Side-chain changes in a minibinder against staphylococcal Protein A

The binder covers a mostly helical surface on an IgG-binding domain of Protein A (SpA) from Staphylococcus, where leucines and phenylalanines lie among charged and polar side chains. The binder has 91 residues and meets this surface with three helices and a loop.

Target sequence: MGSSHHHHHHSSGLVPRGSHMFNKDQQSAFYEILNMPNLNEAQRNGFIQSLKDDPSQSTNVLGEAKKLNKLQKAFESLKSFQ

Starting binder sequence: SAAKKRALRKKQRSLKKELMKLMPELELVAIEFIIEHLAALKEEEAAAEVPEEAREIKRMKLAFYSNILKILRKRRRELRRENRRASRLEA

Computed backbone of the complex, before any changes:
């Protein structure tokens, strides 16, 4: 029953260990997504996982995250409307 | 509270306009994230106890979430259909 097998890393390590395996554009995409203020945790982690799964798509994934970050700002404004 | 209703409608129209502008460029993963988030917001709003003077604002928010979810779920069906066609061509 390996119930702990999903925890191969003890940190929330959003940047992979050995990050030198990614080029500068790929590393920049990780940092930009990590710093987007309007993504929720599930969204951020999903985009980070997409970068890890196929680093060659980093420009496309970053573009998607930027669009969602923009929409999330507007959703937050609506949610907090009293 | 007529001013509050106008302000809310303005925010709702602006958000819908931005969504409609971006939606053709969004891929399925982003559409799924938005649907999940808005569904959660709708459930949270529906469960909220509000004072009498806020009931109409609550109704307007719920109606907006339902409308946007309908649009997004339609887009999700279109994208899922497109993905199935692409998978058949690769097989």
């Amino acid at each position: 029953m390996g119930s702990s097998h999903h925890h191969h890393h003890h940190s929330s390590g959003l940047v992979p260990r050995g990050s030198h395996m990614f080029n500068k554009d790929q590393q920049s995409a990780f940092y930009e997504i990590l710093n987007m203020p309007n993504l929720n945790e599930a969204q951020r982690n999903g985009f980070i996982q997409s970068l890890k799964d196929d680093p060659s798509q980093s420009t496309n994934v970053l573009g998607e995250a930027k669009k969602l970050n923009k929409l999330q700002k507007a959703f937050e404004s609506l949610k907090s409307f009293q | 509270s007529a001013a509050k209703k106008r302000a809310l409608r303005k925010k709702q129209r602006s958000l819908k306009k931005e969504l409609m502008k971006l939606m053709p460029e969004l891929e399925l993963v982003a559409i799924e994230f938005i649907i999940e988030h808005l569904a959660a917001l709708k459930e949270e709003e529906a469960a909220a106890e509000v004072p009498e003077e806020a009931r109409e604002i609550k109704r307007m928010k719920l109606a907006f979430y339902s409308n946007i979810l309908k649009i997004l779920r339609k887009r999700r069906r279109e994208l899922r259909r497109e993905n199935r066609r692409a998978s058949r061509l690769e097989a």

Every structure and every effect on binding described here is computed rather than measured. At the start, binder helix 1 runs along the target from F81 to K67, and the following loop touches target E64. Helix 2 covers target F47, L68 and F75, while helix 3 meets target L78 and F81. Each step is made on the working design, meaning the best so far, and is compared with it.

What happens with E25T, at the end of helix 1, together with E27N in the loop? The pair is predicted to be neutral and is not kept. Binder T25 replaces a salt bridge to target K67 with a hydrogen bond. Binder N27 retains the backbone hydrogen bond to target E64 and removes a negative charge from its vicinity. Either these charges matter little or the two effects cancel.

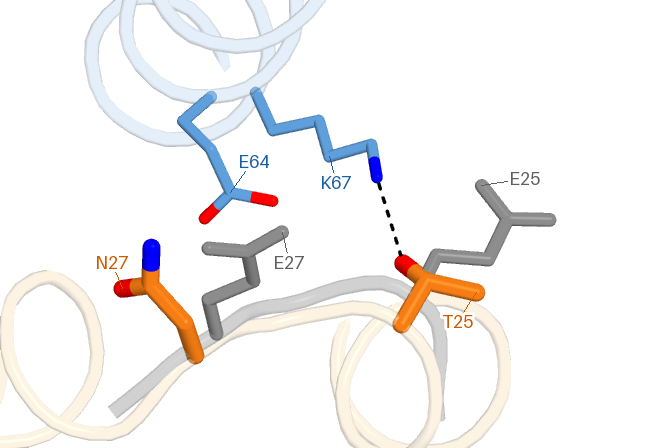
E25T and E27N beside target E64 and K67, with old side chains in gray, new ones in orange and target residues in blue. Each close-up shows one of several predicted models, with close polar atoms joined by dashes; only those that persist from model to model count as bonds in the text.

How does L19Y in helix 1 fare? It is predicted to destabilize the complex severely. Binder L19 rests against target L71, whereas the tyrosine variant cannot be placed reliably on the target. A larger ring with a polar hydroxyl may fit poorly in this nonpolar spot. Leucine stays.

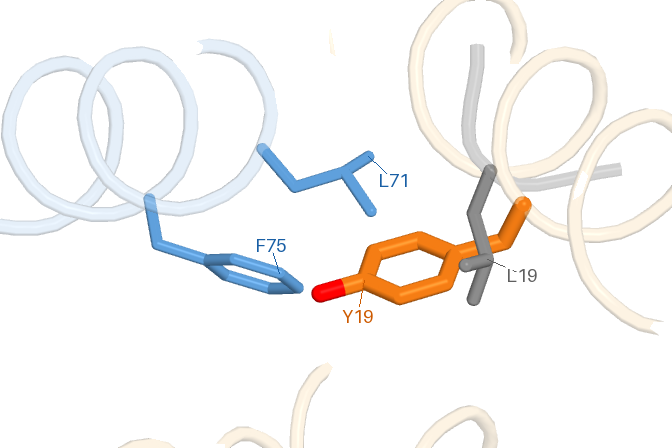
L19Y with target L71 and F75.

What does L38F do in helix 2? This substitution is predicted to impair binding and is set aside. Binder L38 lies against target F75, but the variant's position on the target is uncertain. Both side chains are hydrophobic, so the size or rigidity of the ring is the likelier problem.

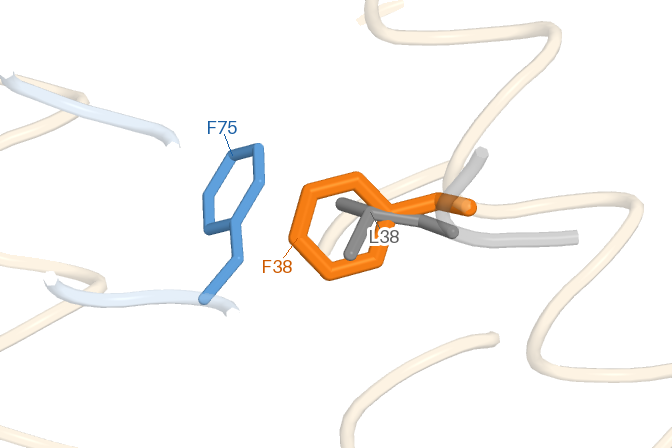
L38F with target F75.

What follows from E27Y in the loop? The change is predicted to be deleterious, so glutamate remains. Tyrosine loses the backbone hydrogen bond to target E64 and finds no lasting partner. Binder E25 also loses its salt bridge to target K67, and binder F33 and I34 part from target F47 and L68, respectively. The disturbance appears to spread from the loop into helix 2.

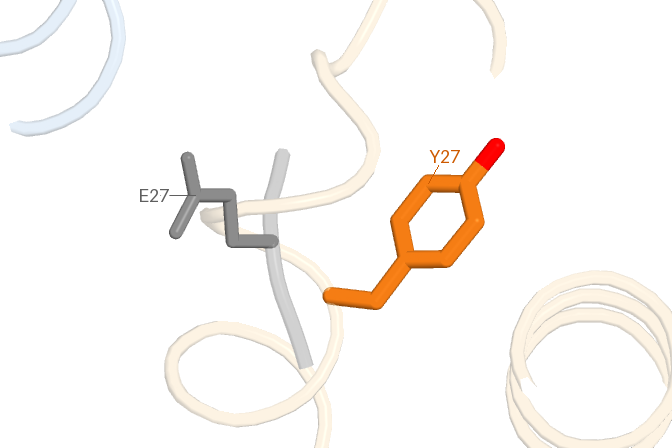
E27Y, with the old binder laid onto the new pose.

How does the complex respond to L8V in helix 1? Valine is predicted to destabilize it and is not adopted. Like leucine, it touches target F81. Elsewhere, helix 3 gains contacts with target F75 and L78, while binder I34 loses target F75. The shorter side chain may cover its partner less well, and valine is less suited to a helix, but the contacts give no clear cause.

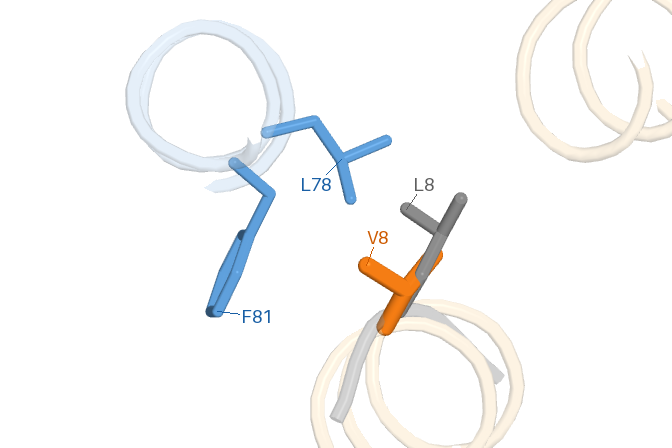
L8V with target L78 and F81.

What comes of combining A30F and L38V in helix 2? Together they are predicted to impair binding, and neither is kept. Binder A30 only grazes target E64, whereas F30 reaches target F47. Binder V38 still meets target F75, but binder E27 loses its hold on target E64. The new ring may displace the loop, or valine may be too small; the pair does not separate these possibilities.

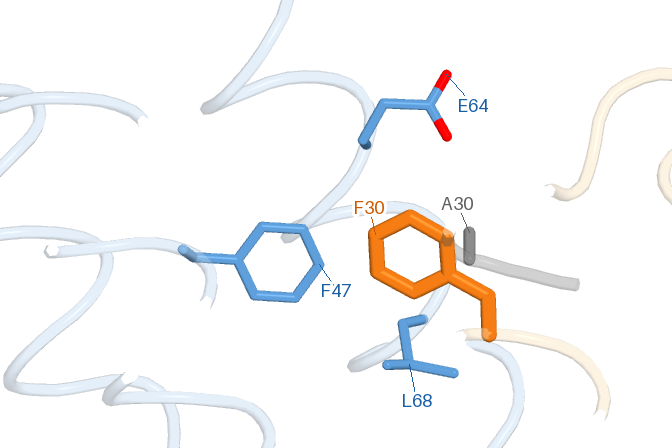
A30F with target F47, E64 and L68.

What about L38I alone? It is predicted to improve binding and enters the working design. Isoleucine sits against target F75 as leucine did. Binder K11 shifts its packing from target F81 to S77, and binder E25 and H37 settle against target K67 and E76, respectively. Because the side chain keeps its size and changes only its branching, a better match of shape is a reasonable inference.

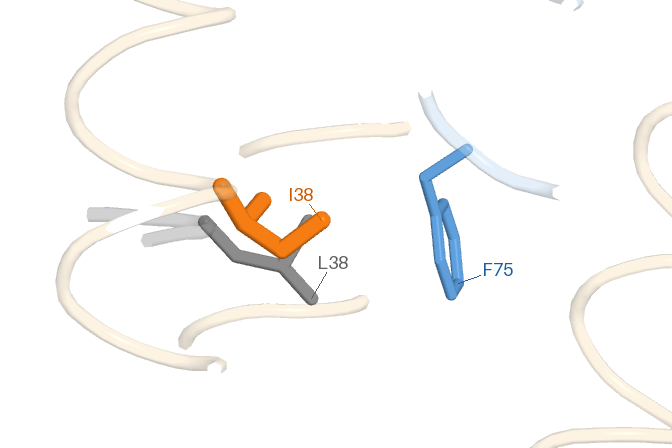
L38I with target F75.

What is the effect of F33V in helix 2? It is predicted to be strongly deleterious and is dropped. The binder's phenylalanine spans target Q43, F47 and L68. Valine keeps target Q43 and L68 but no longer touches F47, which suggests that it is too small to cover this patch.

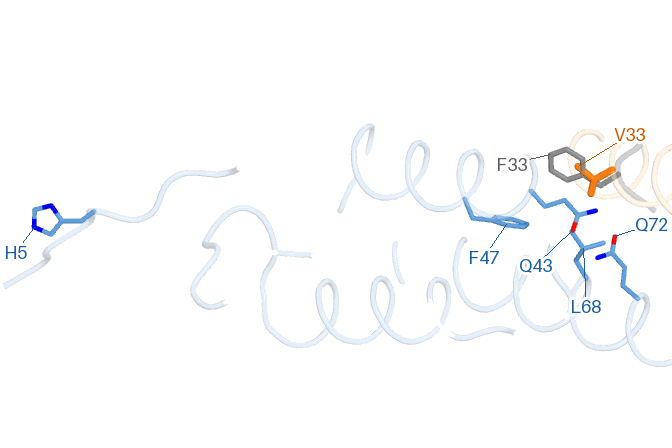
F33V with target residues including Q43, F47, L68 and Q72.

And how does F33L compare with the working design? Leucine is predicted to impair binding greatly, so phenylalanine stays. It reaches target Q43 and F47 but gives up L68, and new hydrogen bonds from binder H37 to target N40 and Q72 do not appear to compensate. Valine and leucine each miss a different part of the patch, pointing to a need for a broad aromatic ring.

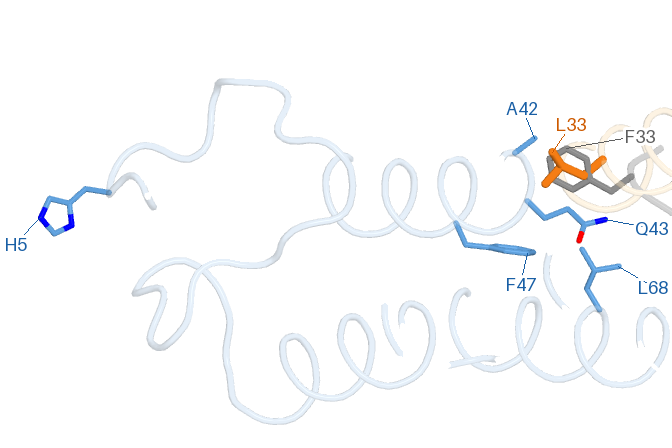
F33L with target residues including A42, Q43, F47 and L68.

Where does H37R, a turn further along helix 2, lead? It is predicted to destabilize the complex sharply and is not kept. Binder H37 lies against target Q72 and E76 and forms a hydrogen bond to the latter. Arginine might seem a natural partner for that glutamate, yet the variant has no dependable bound arrangement. Its long, charged side chain may not fit where the compact ring does.

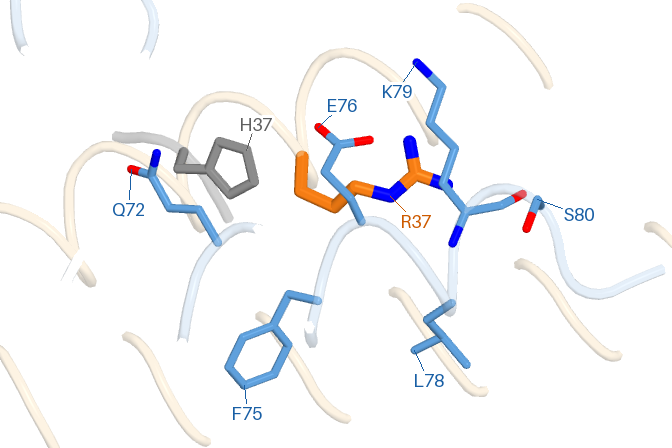
H37R laid onto the earlier design's pose, with target residues including Q72, F75, E76 and K79.

What does L22W bring to helix 1? It is predicted to be deleterious, and leucine is retained. Binder L22 touches target L71, while tryptophan extends to target K67 and K70 as well. Meanwhile, binder E18 loses its salt bridge to target K70, and binder E25 and E44 stop packing against target K67 and K79, respectively. The bulky ring may crowd its surroundings more than its added contacts are worth.

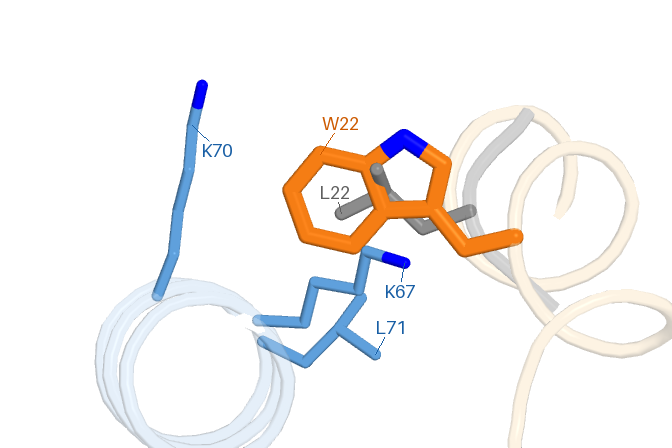
L22W with target K67, K70 and L71.

How does I34L in helix 2 turn out? It is predicted to stabilize the complex and is carried forward alongside I38. Both side chains contact target L68 and L71, and the only change elsewhere is that binder E44 stops packing against target K79. These contacts do not explain the gain. Leucine may fill the space more comfortably or support the helix better.

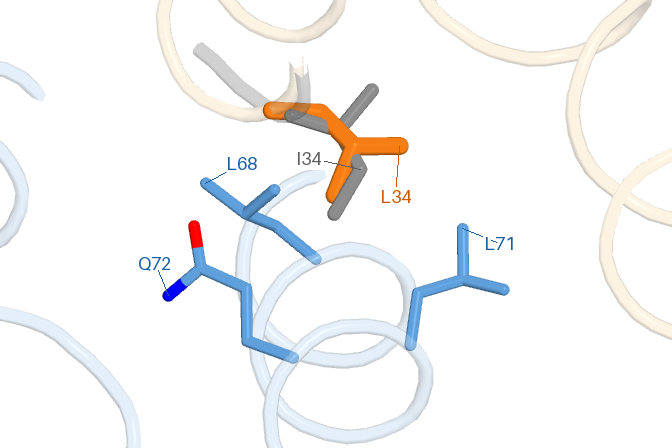
I34L with target L68, L71 and Q72.

What happens when E25Q alters the end of helix 1? The substitution is predicted to be neutral, leaving the working design as it is. Glutamine stays against target K67 but cannot form glutamate's salt bridge. As the earlier step containing E25T also suggests, this charge pair seems dispensable.

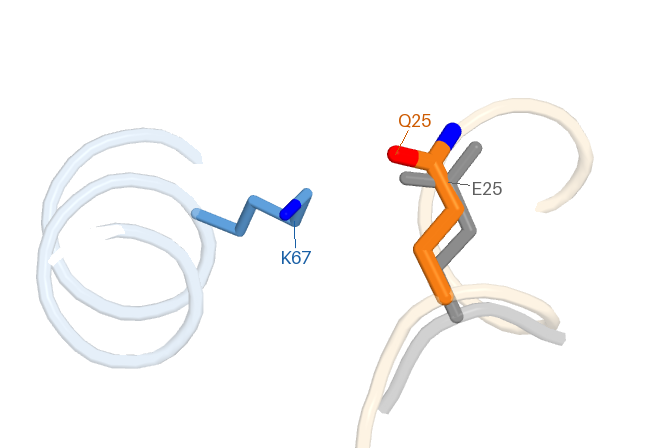
E25Q with target K67.

What do V29M and F33Y do together in helix 2? They are predicted to be beneficial, and both join the working design. Binder V29 has no consistent partner, whereas the longer methionine reaches target F47. Binder Y33 preserves the aromatic span across target Q43, F47 and L68. Binder H37 also gains a hydrogen bond to the backbone of target Q72, and binder I57 reaches target Q82. Fuller coverage of target F47 is a plausible reason, though neither substitution can be credited alone.

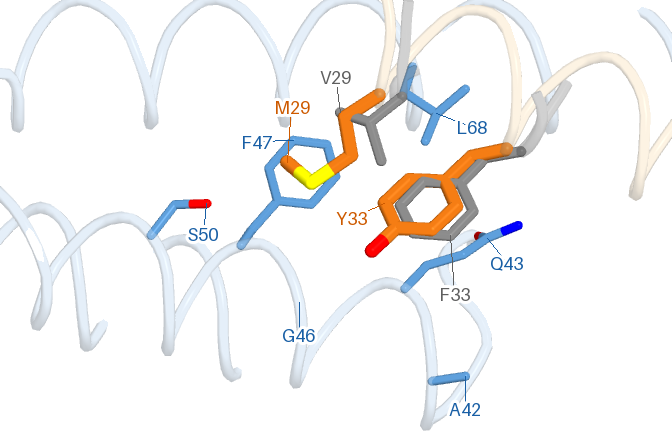
V29M and F33Y with target residues including Q43, G46, F47, S50 and L68.

How is binding affected by L22T in helix 1? It is predicted to stay about the same, and threonine is not adopted. The smaller residue keeps leucine's contact with target L71 and also touches target K67. The salt bridge from binder E18 to target K70 disappears at no evident cost, so its loss alone is unlikely to account for the L22W result.

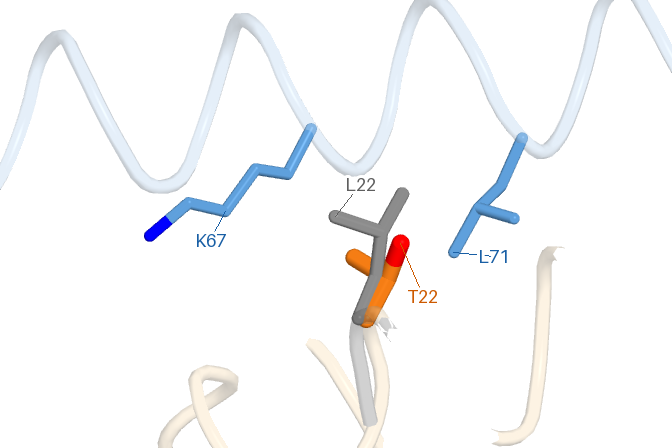
L22T with target K67 and L71.

What results from K11V in helix 1 with Y65R in helix 3? The combination is predicted to impair binding severely and is discarded. In the working design, binder K11 forms a hydrogen bond to target S77 and lies along target F81, while binder Y65 meets target L78. The variant's placement is too uncertain to assign contacts. Valine lacks lysine's reach and polar tip, and arginine would bring charge to a nonpolar contact, so either could be responsible.

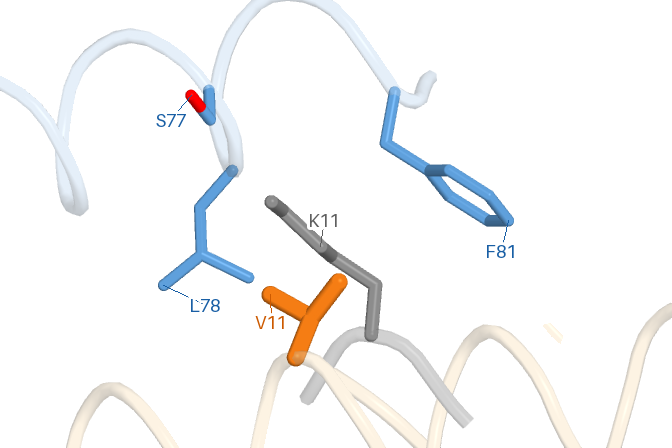
K11V with target S77, L78 and F81.

How do E25W in helix 1 and F64H in helix 3 fare as a pair? They are predicted to be strongly deleterious, and neither is kept. Binder E25 pairs with target K67 and binder F64 covers target F75 and L78, but no reliable complex emerges once both are replaced. Histidine may be too polar for that hydrophobic patch, or tryptophan too bulky beside the loop; their effects cannot be told apart.

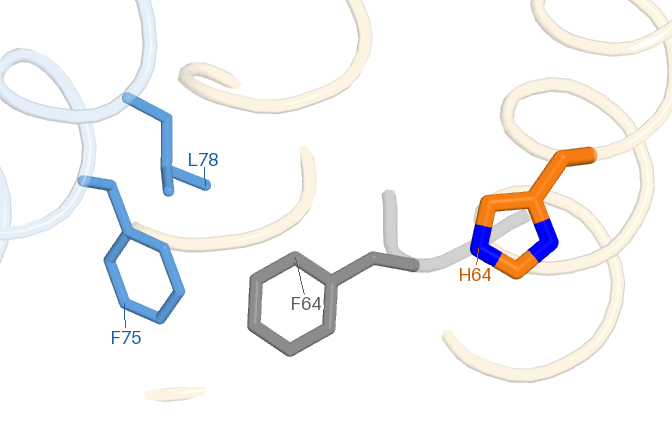
F64H laid onto the earlier design's pose, with target F75 and L78.

The best design of the series carries V29M, F33Y, I34L and L38I, all in helix 2. Together they are predicted to improve binding greatly over the start, and the interface is modelled with confidence.

Final binder sequence: SAAKKRALRKKQRSLKKELMKLMPELELMAIEYLIEHIAALKEEEAAAEVPEEAREIKRMKLAFYSNILKILRKRRRELRRENRRASRLEA

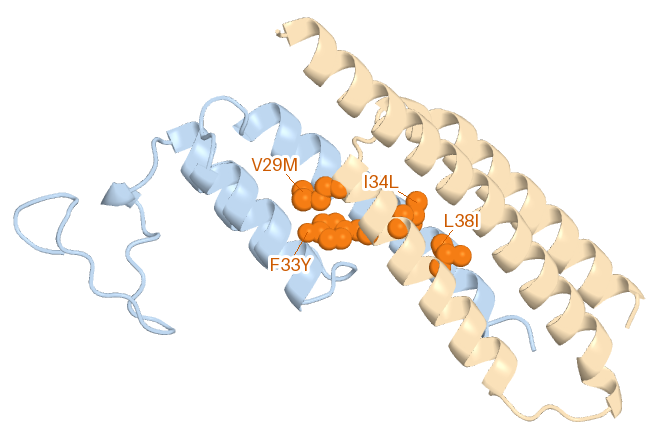
The whole final complex, with the target in pale blue, the binder in pale orange and the side chains that differ from the start as orange spheres.

The predictions favor a binder that covers the target's hydrophobic residues with closely fitted side chains. On binder helix 2, this means an aromatic ring at 33 across target Q43, F47 and L68, best seen as tyrosine accompanied by methionine at 29. It also means leucine at 34 against target L68 and L71, histidine at 37 beside target Q72, and isoleucine at 38 against target F75. On helix 1, leucine is favored at 8 against target F81 and at 19 against target L71 and F75. Binder K11, F64 and Y65 seem worth preserving, although the evidence comes only from paired substitutions.

The predictions are more tolerant around the end of binder helix 1, where 22 accepts threonine, 25 accepts glutamine, and the salt bridges to target K67 and K70 each appear optional. They favor keeping the loop in touch with target E64. They disfavor large rings at binder positions 19, 22, 27 and 38, valine at 8, smaller aliphatic side chains at 33, and arginine at 37.